Designing a minibinder against a bacterial cupin domain

Our target is a cupin type-2 domain-containing protein from bacteria.

Target sequence: MKLFDLQEFAKFGSDKPFRELLFDSPNLRVLNFNFEPGQEMPVHSHPGDSEVALLILEGEGMFTGGAQDVPARAGVLQIMPVSQPHGLKAKTRLRLLVFIAPTL

Starting binder sequence: QEESAAERRRRLRRRRRREEAFVARNLRTIRRMLADPNLSPERRRLLRNFYRRLRRVLRRFRRLRGRNISDAEDERLHRDFRRVKVEYAFSLV

Co-folded model of the target and the binder:
């Protein structure tokens, strides 16, 4: 069993977003990204049938990659196939939890 | 509470086995991705780079399989593995 207190990962980087790989198995990958304002996860996609979930833990920004950018704020969860373009722009300091299942 | 030297060595050997398995699994995954004819040239270059780096780490794990090594050697291998693992995992988000 793995237990994480994500407040222990409330860290930020000046040049690039803080990032941490919390868990990685064949069935599930869990990553944490934290952004200063203006930092982003560039729009991208991956081949395969896996799904990605983007959960905003704290802050505000925009989900990118679709026809229009979509507001993102704490508590909002976006889920899509990894093959669909996805990304994120931080407007404020923003903490993000990412799940990928099954792992690529 | 305090781990003995023998207990630490067993724990570190178990860690090395798990890390080796991770690298082997991901080399197979990268080979599958590289078989995609629609892969962009940029993505293909990125995946080939990670393939080479993971293969080098795998060879180090295999050379040391089942052996006792110094704590310093173990930590160096673990650190090098973690660097590649983290970069690779984030490239697949």
């Amino acid at each position: 069993m793995k237990l994480f207190d994500l407040q222990e990962f409330a860290k930020f980087g000046s040049d690039k977003p803080f990032r941490e790989l919390l868990f990685d198995s064949p069935n599930l990958r869990v990553l944490n990204f934290n952004f200063e304002p203006g930092q982003e996860m560039p729009v991208h996609s991956h081949p395969g049938d896996s799904e990605v979930a983007l959960l905003i833990l704290e802050g505000e920004g925009m989900f990118t990659g679709g026809a229009q950018d979509v507001p993102a704020r704490a508590g909002v969860l976006q889920i899509m196939p990894v093959s669909q373009p996805h990304g994120l722009k931080a407007k404020t300091r923003l903490r993000l939890l990412v799940f990928i299942a099954p792992t690529l | 509470q305090e781990e003995s030297a023998a207990e630490r060595r067993r724990r570190l050997r178990r860690r090395r086995r798990r890390e080796e398995a991770f690298v082997a699994r991901n080399l197979r995954t990268i080979r599958r991705m590289l078989a995609d004819p629609n892969l962009s040239p940029e993505r293909r270059r990125l995946l080939r780079n990670f393939y080479r780096r993971l293969r080098r780490v795998l060879r180090r794990f295999r050379r040391l399989r089942g052996r006792n090594i110094s704590d310093a050697e173990d930590e160096r291998l673990h650190r090098d593995f973690r660097r590649v693992k983290v970069e690779y995992a984030f490239s697949l988000v």

Every structure and every verdict on binding here comes from computation, with no experimental measurement behind it.

Mutant 1. We begin with p.Met33Gln + p.Val86Ile, in the binder's first and third helices. The starting design, our parent for now, has no reliable placement on the target, so we cannot say what either residue touches. I'd call this pair a predicted loser for binding. The mutant cannot be placed either, leaving no contacts to explain the drop, and the parent stays.

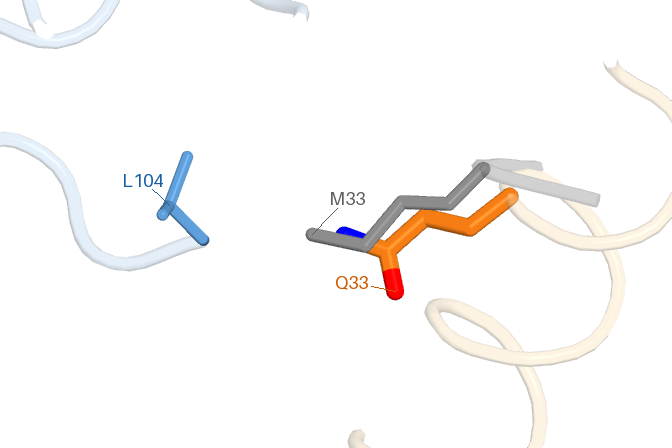
The p.Met33Gln swap near target Leu104, with the old side chain in gray, the new one in orange and target residues in blue, as in all the close-ups. These views use one predicted model apiece and draw its polar contacts as dashes; the discussion ignores those that don't recur across predictions.

Mutant 2. Next is p.Phe90Trp + p.Val93Leu, enlarging a ring in helix 3 and the binder's last residue, neither with known partners. The predicted call is reduced binding. The position on the target remains uncertain, and we cannot tell which enlargement costs us.

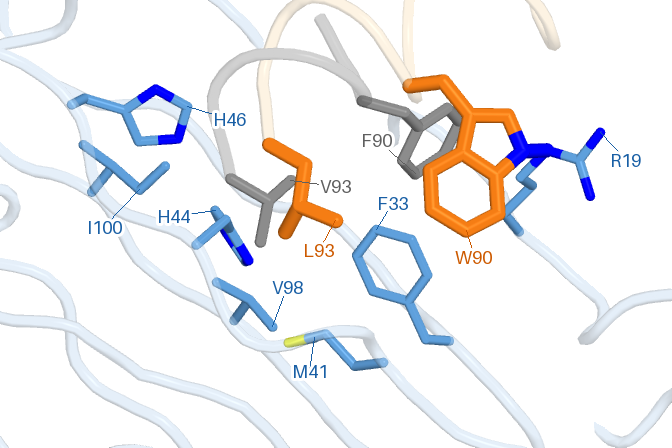
The p.Phe90Trp + p.Val93Leu swaps, with target residues including Arg19, Phe33, Met41 and His46.

Mutant 3. Now p.Asp36Leu + p.Phe90Gln trades a loop charge for a hydrocarbon and the helix 3 ring for an amide, again with no contacts to go on. With these swaps, the model suggests the binder may well bind much as before. It still finds no dependable docking, and we keep the parent.

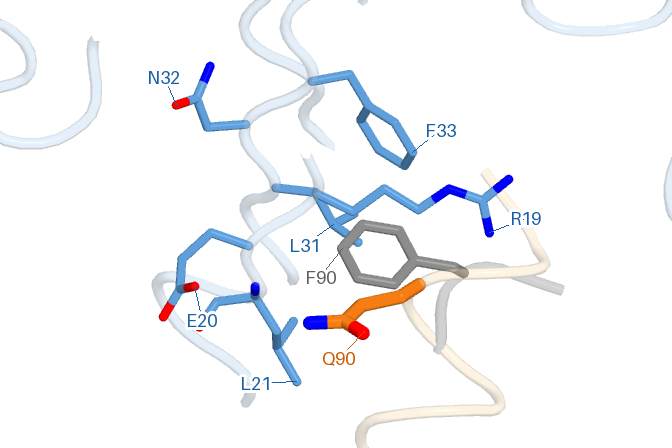
The p.Phe90Gln swap, with target Arg19, Glu20, Leu21, Leu31, Asn32 and Phe33.

Mutant 4. Here p.Val93Ala trims the terminal side chain, whose partners are unknown. Applied to the parent, it is predicted to be about binding-neutral, and we set it aside. Neither version settles on the target, so this says little about the needs of a docked binder.

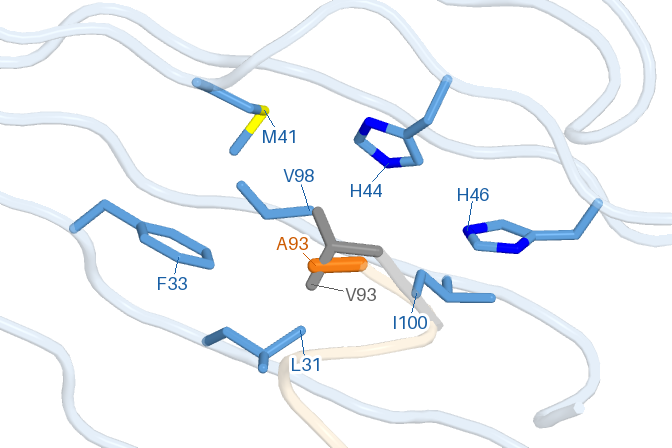
The p.Val93Ala swap, with target residues including Leu31, Phe33, Met41 and Ile100.

Mutant 5. With p.Ala89Thr we add a branch and a hydroxyl to a helix 3 residue that has no assignable contacts. The swap has little computed effect on binding. The complex is as uncertain as ever, so we still work from the starting design.

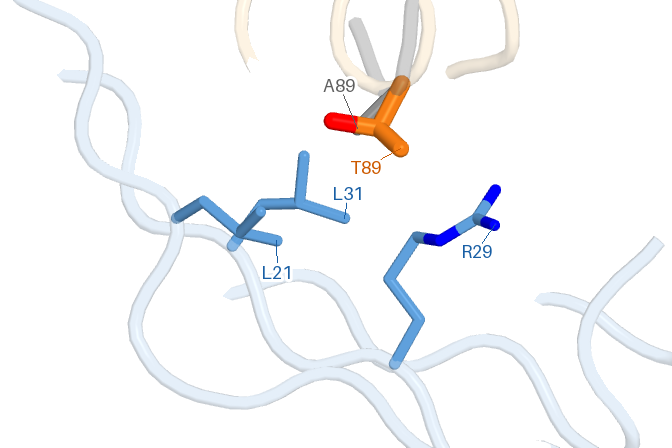
The p.Ala89Thr swap, with target Leu21, Arg29 and Leu31.

Mutant 6. Then p.Leu92Val shortens a side chain at the end of helix 3, also without known partners. Adding it should, by prediction, make binding much tighter. The binder now has a credible position: Val92 rests against target Leu104, and its backbone hydrogen-bonds to target His46. Valine is still nonpolar but more compact, so it plausibly lets the helix tip settle where leucine would crowd it. This becomes the parent.

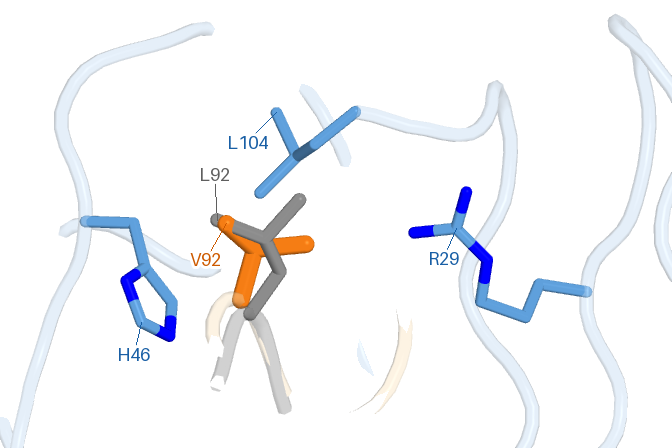
The p.Leu92Val swap, with target Arg29, His46 and Leu104.

Mutant 7. Consider p.Asn26Met + p.Phe90Tyr. In helix 1, Asn26 only grazes target Leu104, while Phe90 lies across the target's strand residues Arg19, Glu20, Leu21, Leu31 and Phe33. I'd call the pair a predicted winner. Met26 finds no lasting partner. Tyr90 keeps the ring's contacts except Phe33, and hydrogen-bonds to the backbone of Arg19 and Leu21. Elsewhere, binder Val92 trades its hydrogen bond to target His46 for packing, binder Arg25 loses its bond to target Thr103, and binder Val93 leaves target Leu31. A hydroxyl reaching the strand backbone is the likeliest benefit, though the swaps are not separated. Both carry forward.

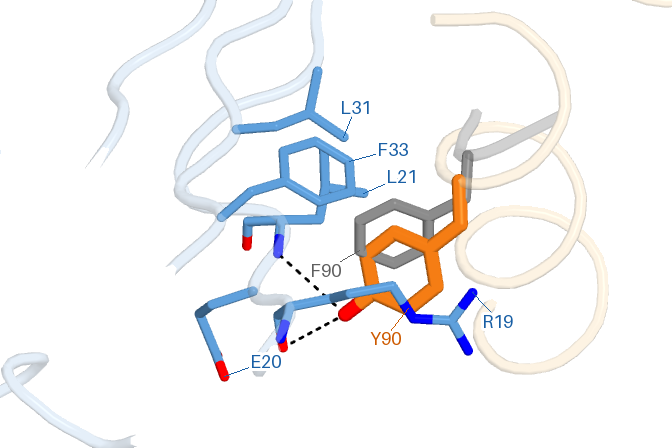
The p.Phe90Tyr swap, with target Arg19, Glu20, Leu21, Leu31 and Phe33.

Mutant 8. We turn to p.Met26Thr + p.Lys85Asn. Met26 has no consistent contact, and Lys85, in helix 3, forms a salt bridge with target Asp24. The predicted call is enhanced binding. Thr26 also stays clear of the target, Asn85 hydrogen-bonds to Asp24, and binder Val92 goes back from packing against target His46 to bonding with it. A short amide may suit this spacing better than a long, flexible lysine, but the contacts alone don't settle which swap helps. Both join the parent.

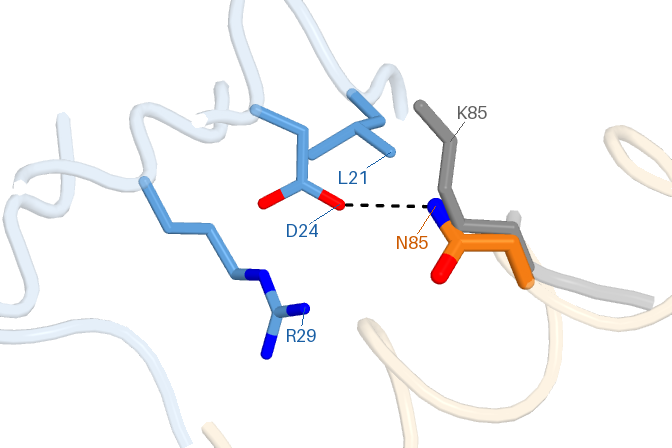
The p.Lys85Asn swap, with target Leu21, Asp24 and Arg29.

Mutant 9. Take p.Ala89Leu, where the alanine's methyl group nestles against target Leu21 and Arg29. With this swap, the model suggests the binder may well bind far less avidly. It can no longer be placed reliably. Leucine probably overfills a close fit between helix and strands. Threonine's neutral result here came before the binder had docked, so it is no evidence of spare room. We keep alanine.

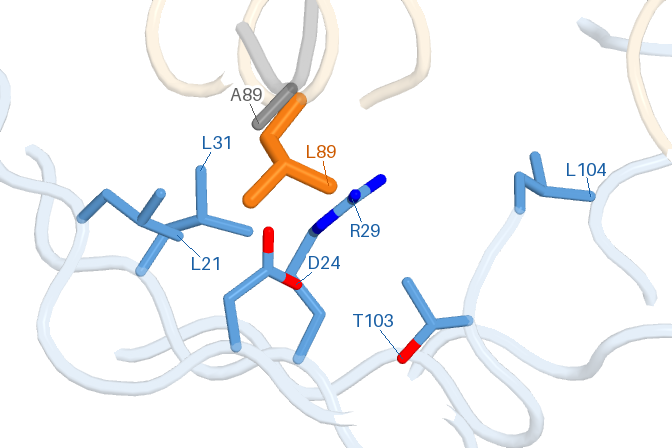
The p.Ala89Leu variant laid onto the parent's pose, with target residues including Leu21, Arg29 and Leu31.

Mutant 10. Next comes p.Arg25His + p.Val93Ile. From helix 1, Arg25 leans on target Pro26 and Thr103 and hydrogen-bonds to their backbones. Val93 sits against target Leu31, Phe33 and Met41, its backbone bonding to target His44, His46 and His86. Applied to the parent, the pair is predicted to disfavor binding strongly. His25 retains only packing with Pro26. Ile93 adds contact with His44 and Ile100 but loses the His86 bond. Histidine probably lacks arginine's reach, and isoleucine may shift the terminus; either could be responsible, and we keep neither.

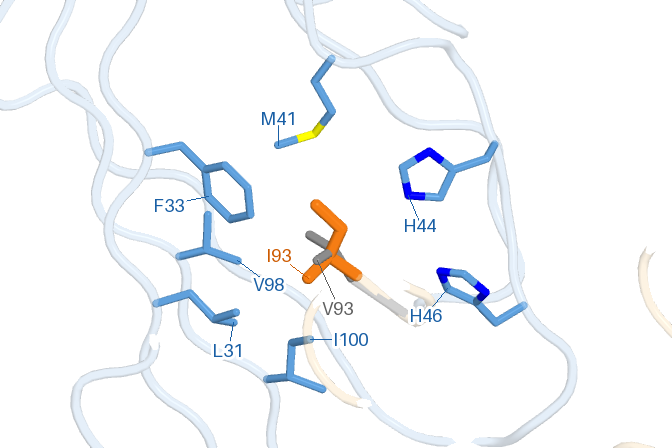
The p.Val93Ile swap, with target residues including Leu31, Phe33, Met41, His44, His46 and Ile100.

Mutant 11. Now p.Tyr90Gln removes a ring that covers target Arg19, Glu20 and Leu31 and hydrogen-bonds to the Arg19 backbone. The swap weakens predicted binding. Gln90 merely touches Arg19. Binder Arg43 and Val92 also lose their hydrogen bonds to target His46, although Val92 packs against it instead. A flexible amide apparently cannot replace the broad ring, a loss that mutant 3, with no settled interface, may have hidden. Tyrosine stays.

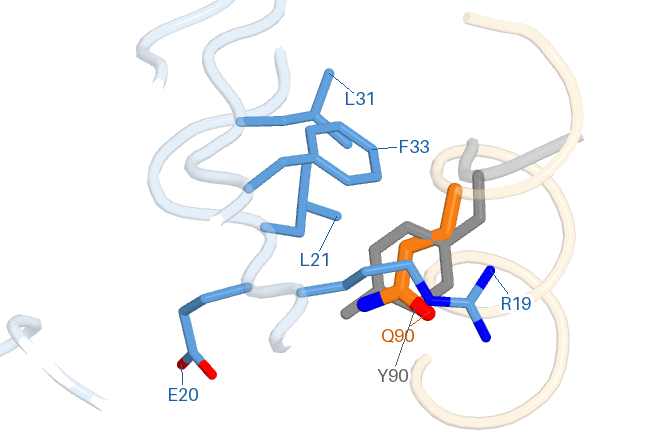
The p.Tyr90Gln swap, with target Arg19, Glu20, Leu21, Leu31 and Phe33.

Mutant 12. In p.Val92Gln we replace the valine that rests on target Leu104 and bonds through its backbone to target His46. Adding this swap should make modelled binding weaker. Gln92 preserves both interactions, and binder Met33 even gains contact with Leu104, so the contacts don't explain the decline. Perhaps a longer, polar side chain is a poorer neighbor for leucine. The parent stands.

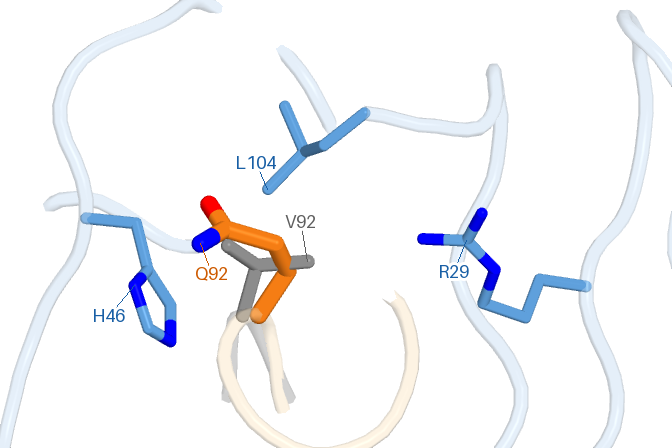
The p.Val92Gln swap, with target Arg29, His46 and Leu104.

Mutant 13. Here is p.Arg43Thr + p.Val92Ser. Arg43, in helix 2, hydrogen-bonds to target His46, as does the backbone of Val92 beside target Leu104. I'd call this pair a predicted loser. Thr43 falls out of regular contact. Ser92 keeps valine's interactions and adds a bond to target Arg29, while binder Val93 picks up target Val98. Those gains may not repay the lost arginine bond or the smaller nonpolar surface at 92; we cannot separate the two, and we drop both swaps.

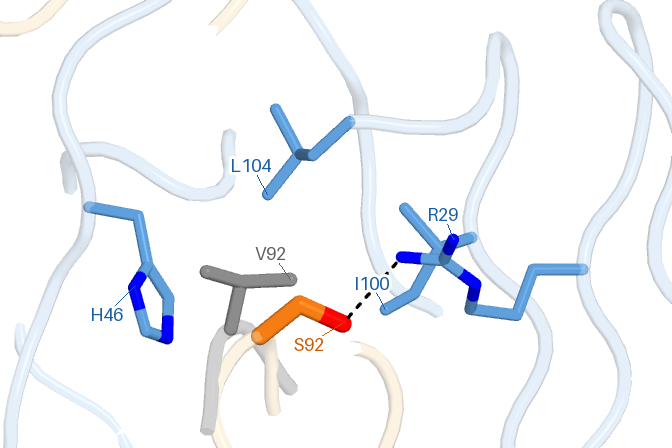
The p.Val92Ser swap, with target Arg29, His46, Ile100 and Leu104.

Mutant 14. We come to p.Arg25Glu + p.Ala89Gly. Arg25 holds the backbone of target Pro26 and Thr103, and Ala89 fits against target Leu21 and Arg29. The predicted call is sharply reduced binding, and the docking becomes unreliable. Glutamate cannot donate hydrogen bonds to backbone carbonyls as arginine can, while glycine removes the methyl group and tends to loosen a helix. Either could do the damage, and the parent stays.

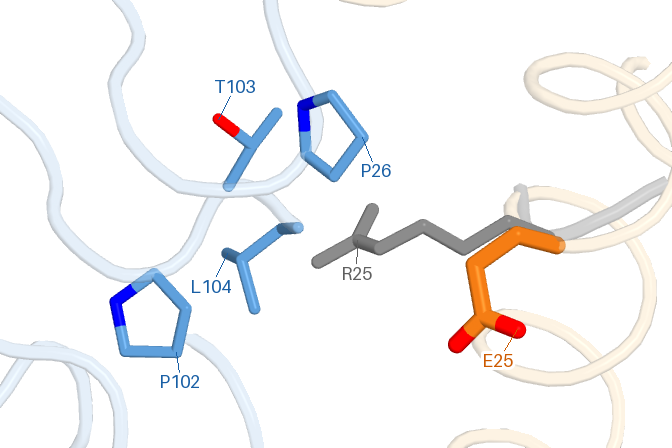
The p.Arg25Glu variant laid onto the parent's pose, with target Pro26, Pro102, Thr103 and Leu104.

Mutant 15. Consider p.Phe22Leu + p.Asp36Glu. Phe22, in helix 1, lies along the target loop at Asp24, Ser25 and Pro26, and the binder's loop residue Asp36 touches target Pro47. With these swaps, the model suggests the binder may well bind less avidly. Leu22 reaches only Pro26, whereas Glu36 keeps the Pro47 contact. That points toward the lost ring, without proving it, and neither swap is kept.

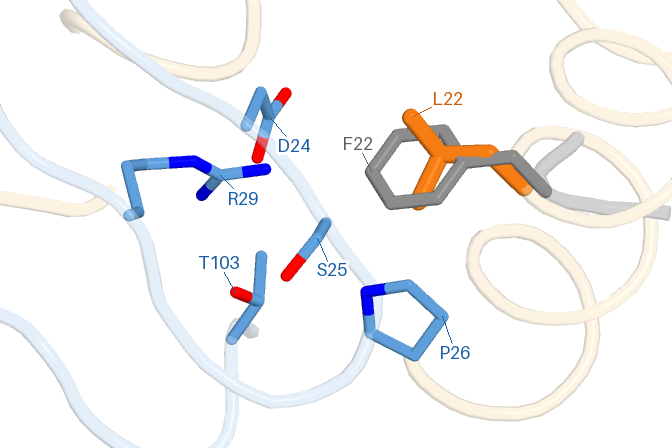
The p.Phe22Leu swap, with target Asp24, Ser25, Pro26, Arg29 and Thr103.

Mutant 16. Next, p.Asp36Lys + p.Ala89Gly reverses the charge beside target Pro47 and removes the methyl group facing target Leu21 and Arg29. Applied to the parent, the pair is predicted to disfavor binding heavily, and no trustworthy placement survives. Gly89 is shared with mutant 14, which makes it the natural suspect, although it is never tested alone. We stay with the parent.

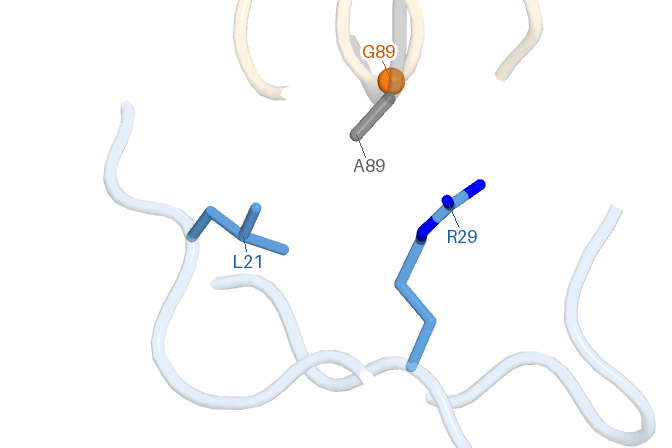
The p.Ala89Gly variant laid onto the parent's pose, with target Leu21 and Arg29.

Mutant 17. Now take p.Arg25Val + p.Asp36Tyr, replacing the arginine bonded to target Pro26 and Thr103 and the aspartate against target Pro47. The pair weakens computed binding. Val25 only brushes Pro26. Tyr36 keeps Pro47 and bonds to the backbone of target Gly48, and binder Phe22 gains contact with Thr103. Losing arginine's backbone bonds probably outweighs these additions, in keeping with the other mutants at 25. Again the parent stays.

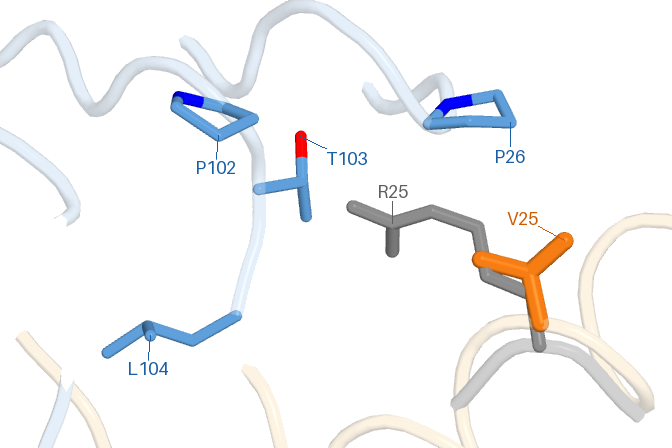
The p.Arg25Val swap, with target Pro26, Pro102, Thr103 and Leu104.

Mutant 18. We look at p.Phe22Tyr + p.Arg43Ala. Phe22 covers target Asp24, Ser25 and Pro26, and Arg43 bonds to target His46. Adding the pair should leave predicted binding about the same. Tyr22 keeps the ring's contacts and hydrogen-bonds to target Asp24 and Arg29, while Ala43 has no regular partner. A gain may cancel a loss, or both changes may matter little. The parent is retained.

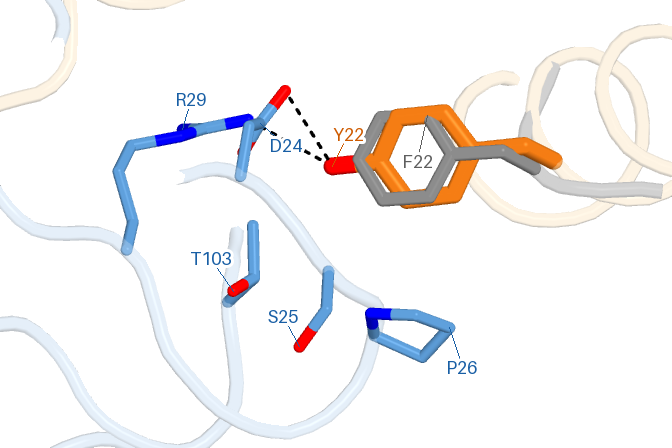
The p.Phe22Tyr swap, with target Asp24, Ser25, Pro26, Arg29 and Thr103.

The best design overall is mutant 8, which differs from the start by p.Asn26Thr + p.Lys85Asn + p.Phe90Tyr + p.Leu92Val. It has a confidently modelled interface and far better predicted binding.

Final binder sequence: QEESAAERRRRLRRRRRREEAFVARTLRTIRRMLADPNLSPERRRLLRNFYRRLRRVLRRFRRLRGRNISDAEDERLHRDFRRVNVEYAYSVV

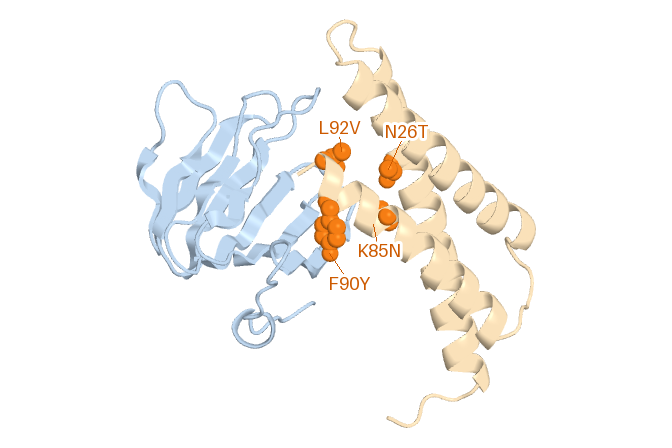
The whole final complex, with the target pale blue, the binder pale orange and side chains that differ from the start as orange spheres.

So what does this target want? The predictions favor an interface built on the end of the binder's third helix. Position 92 does best with compact, nonpolar valine against target Leu104, where leucine and glutamine each fare worse. Position 90 favors an aromatic ring over the target's strands, with tyrosine also bonding to the Arg19 backbone. Position 89 favors alanine against target Leu21 and Arg29. Terminal Val93 combines nonpolar packing with backbone bonds to the target's histidines, and a neutral amide at 85 serves for target Asp24. Binder Val86 and Tyr88 add contact with target Leu21 and Leu104, respectively.

On helix 1, the predictions favor a ring at 22 and arginine at 25, holding the target loop around Pro26, though that evidence comes from paired swaps. Binder Met33, Asp36 and Leu39 surround target Pro47, and binder Arg43 reaches target His46, but their individual worth is unresolved.

The predictions argue against bulk at 89, losing the ring at 90 and a polar side chain at 92. More tentatively, they discourage glycine at 89, a larger residue at 93 and replacing Arg25. Several mutants gain contacts and still lose predicted binding, so a new contact should be weighed against the fit and the backbone bonds it may cost.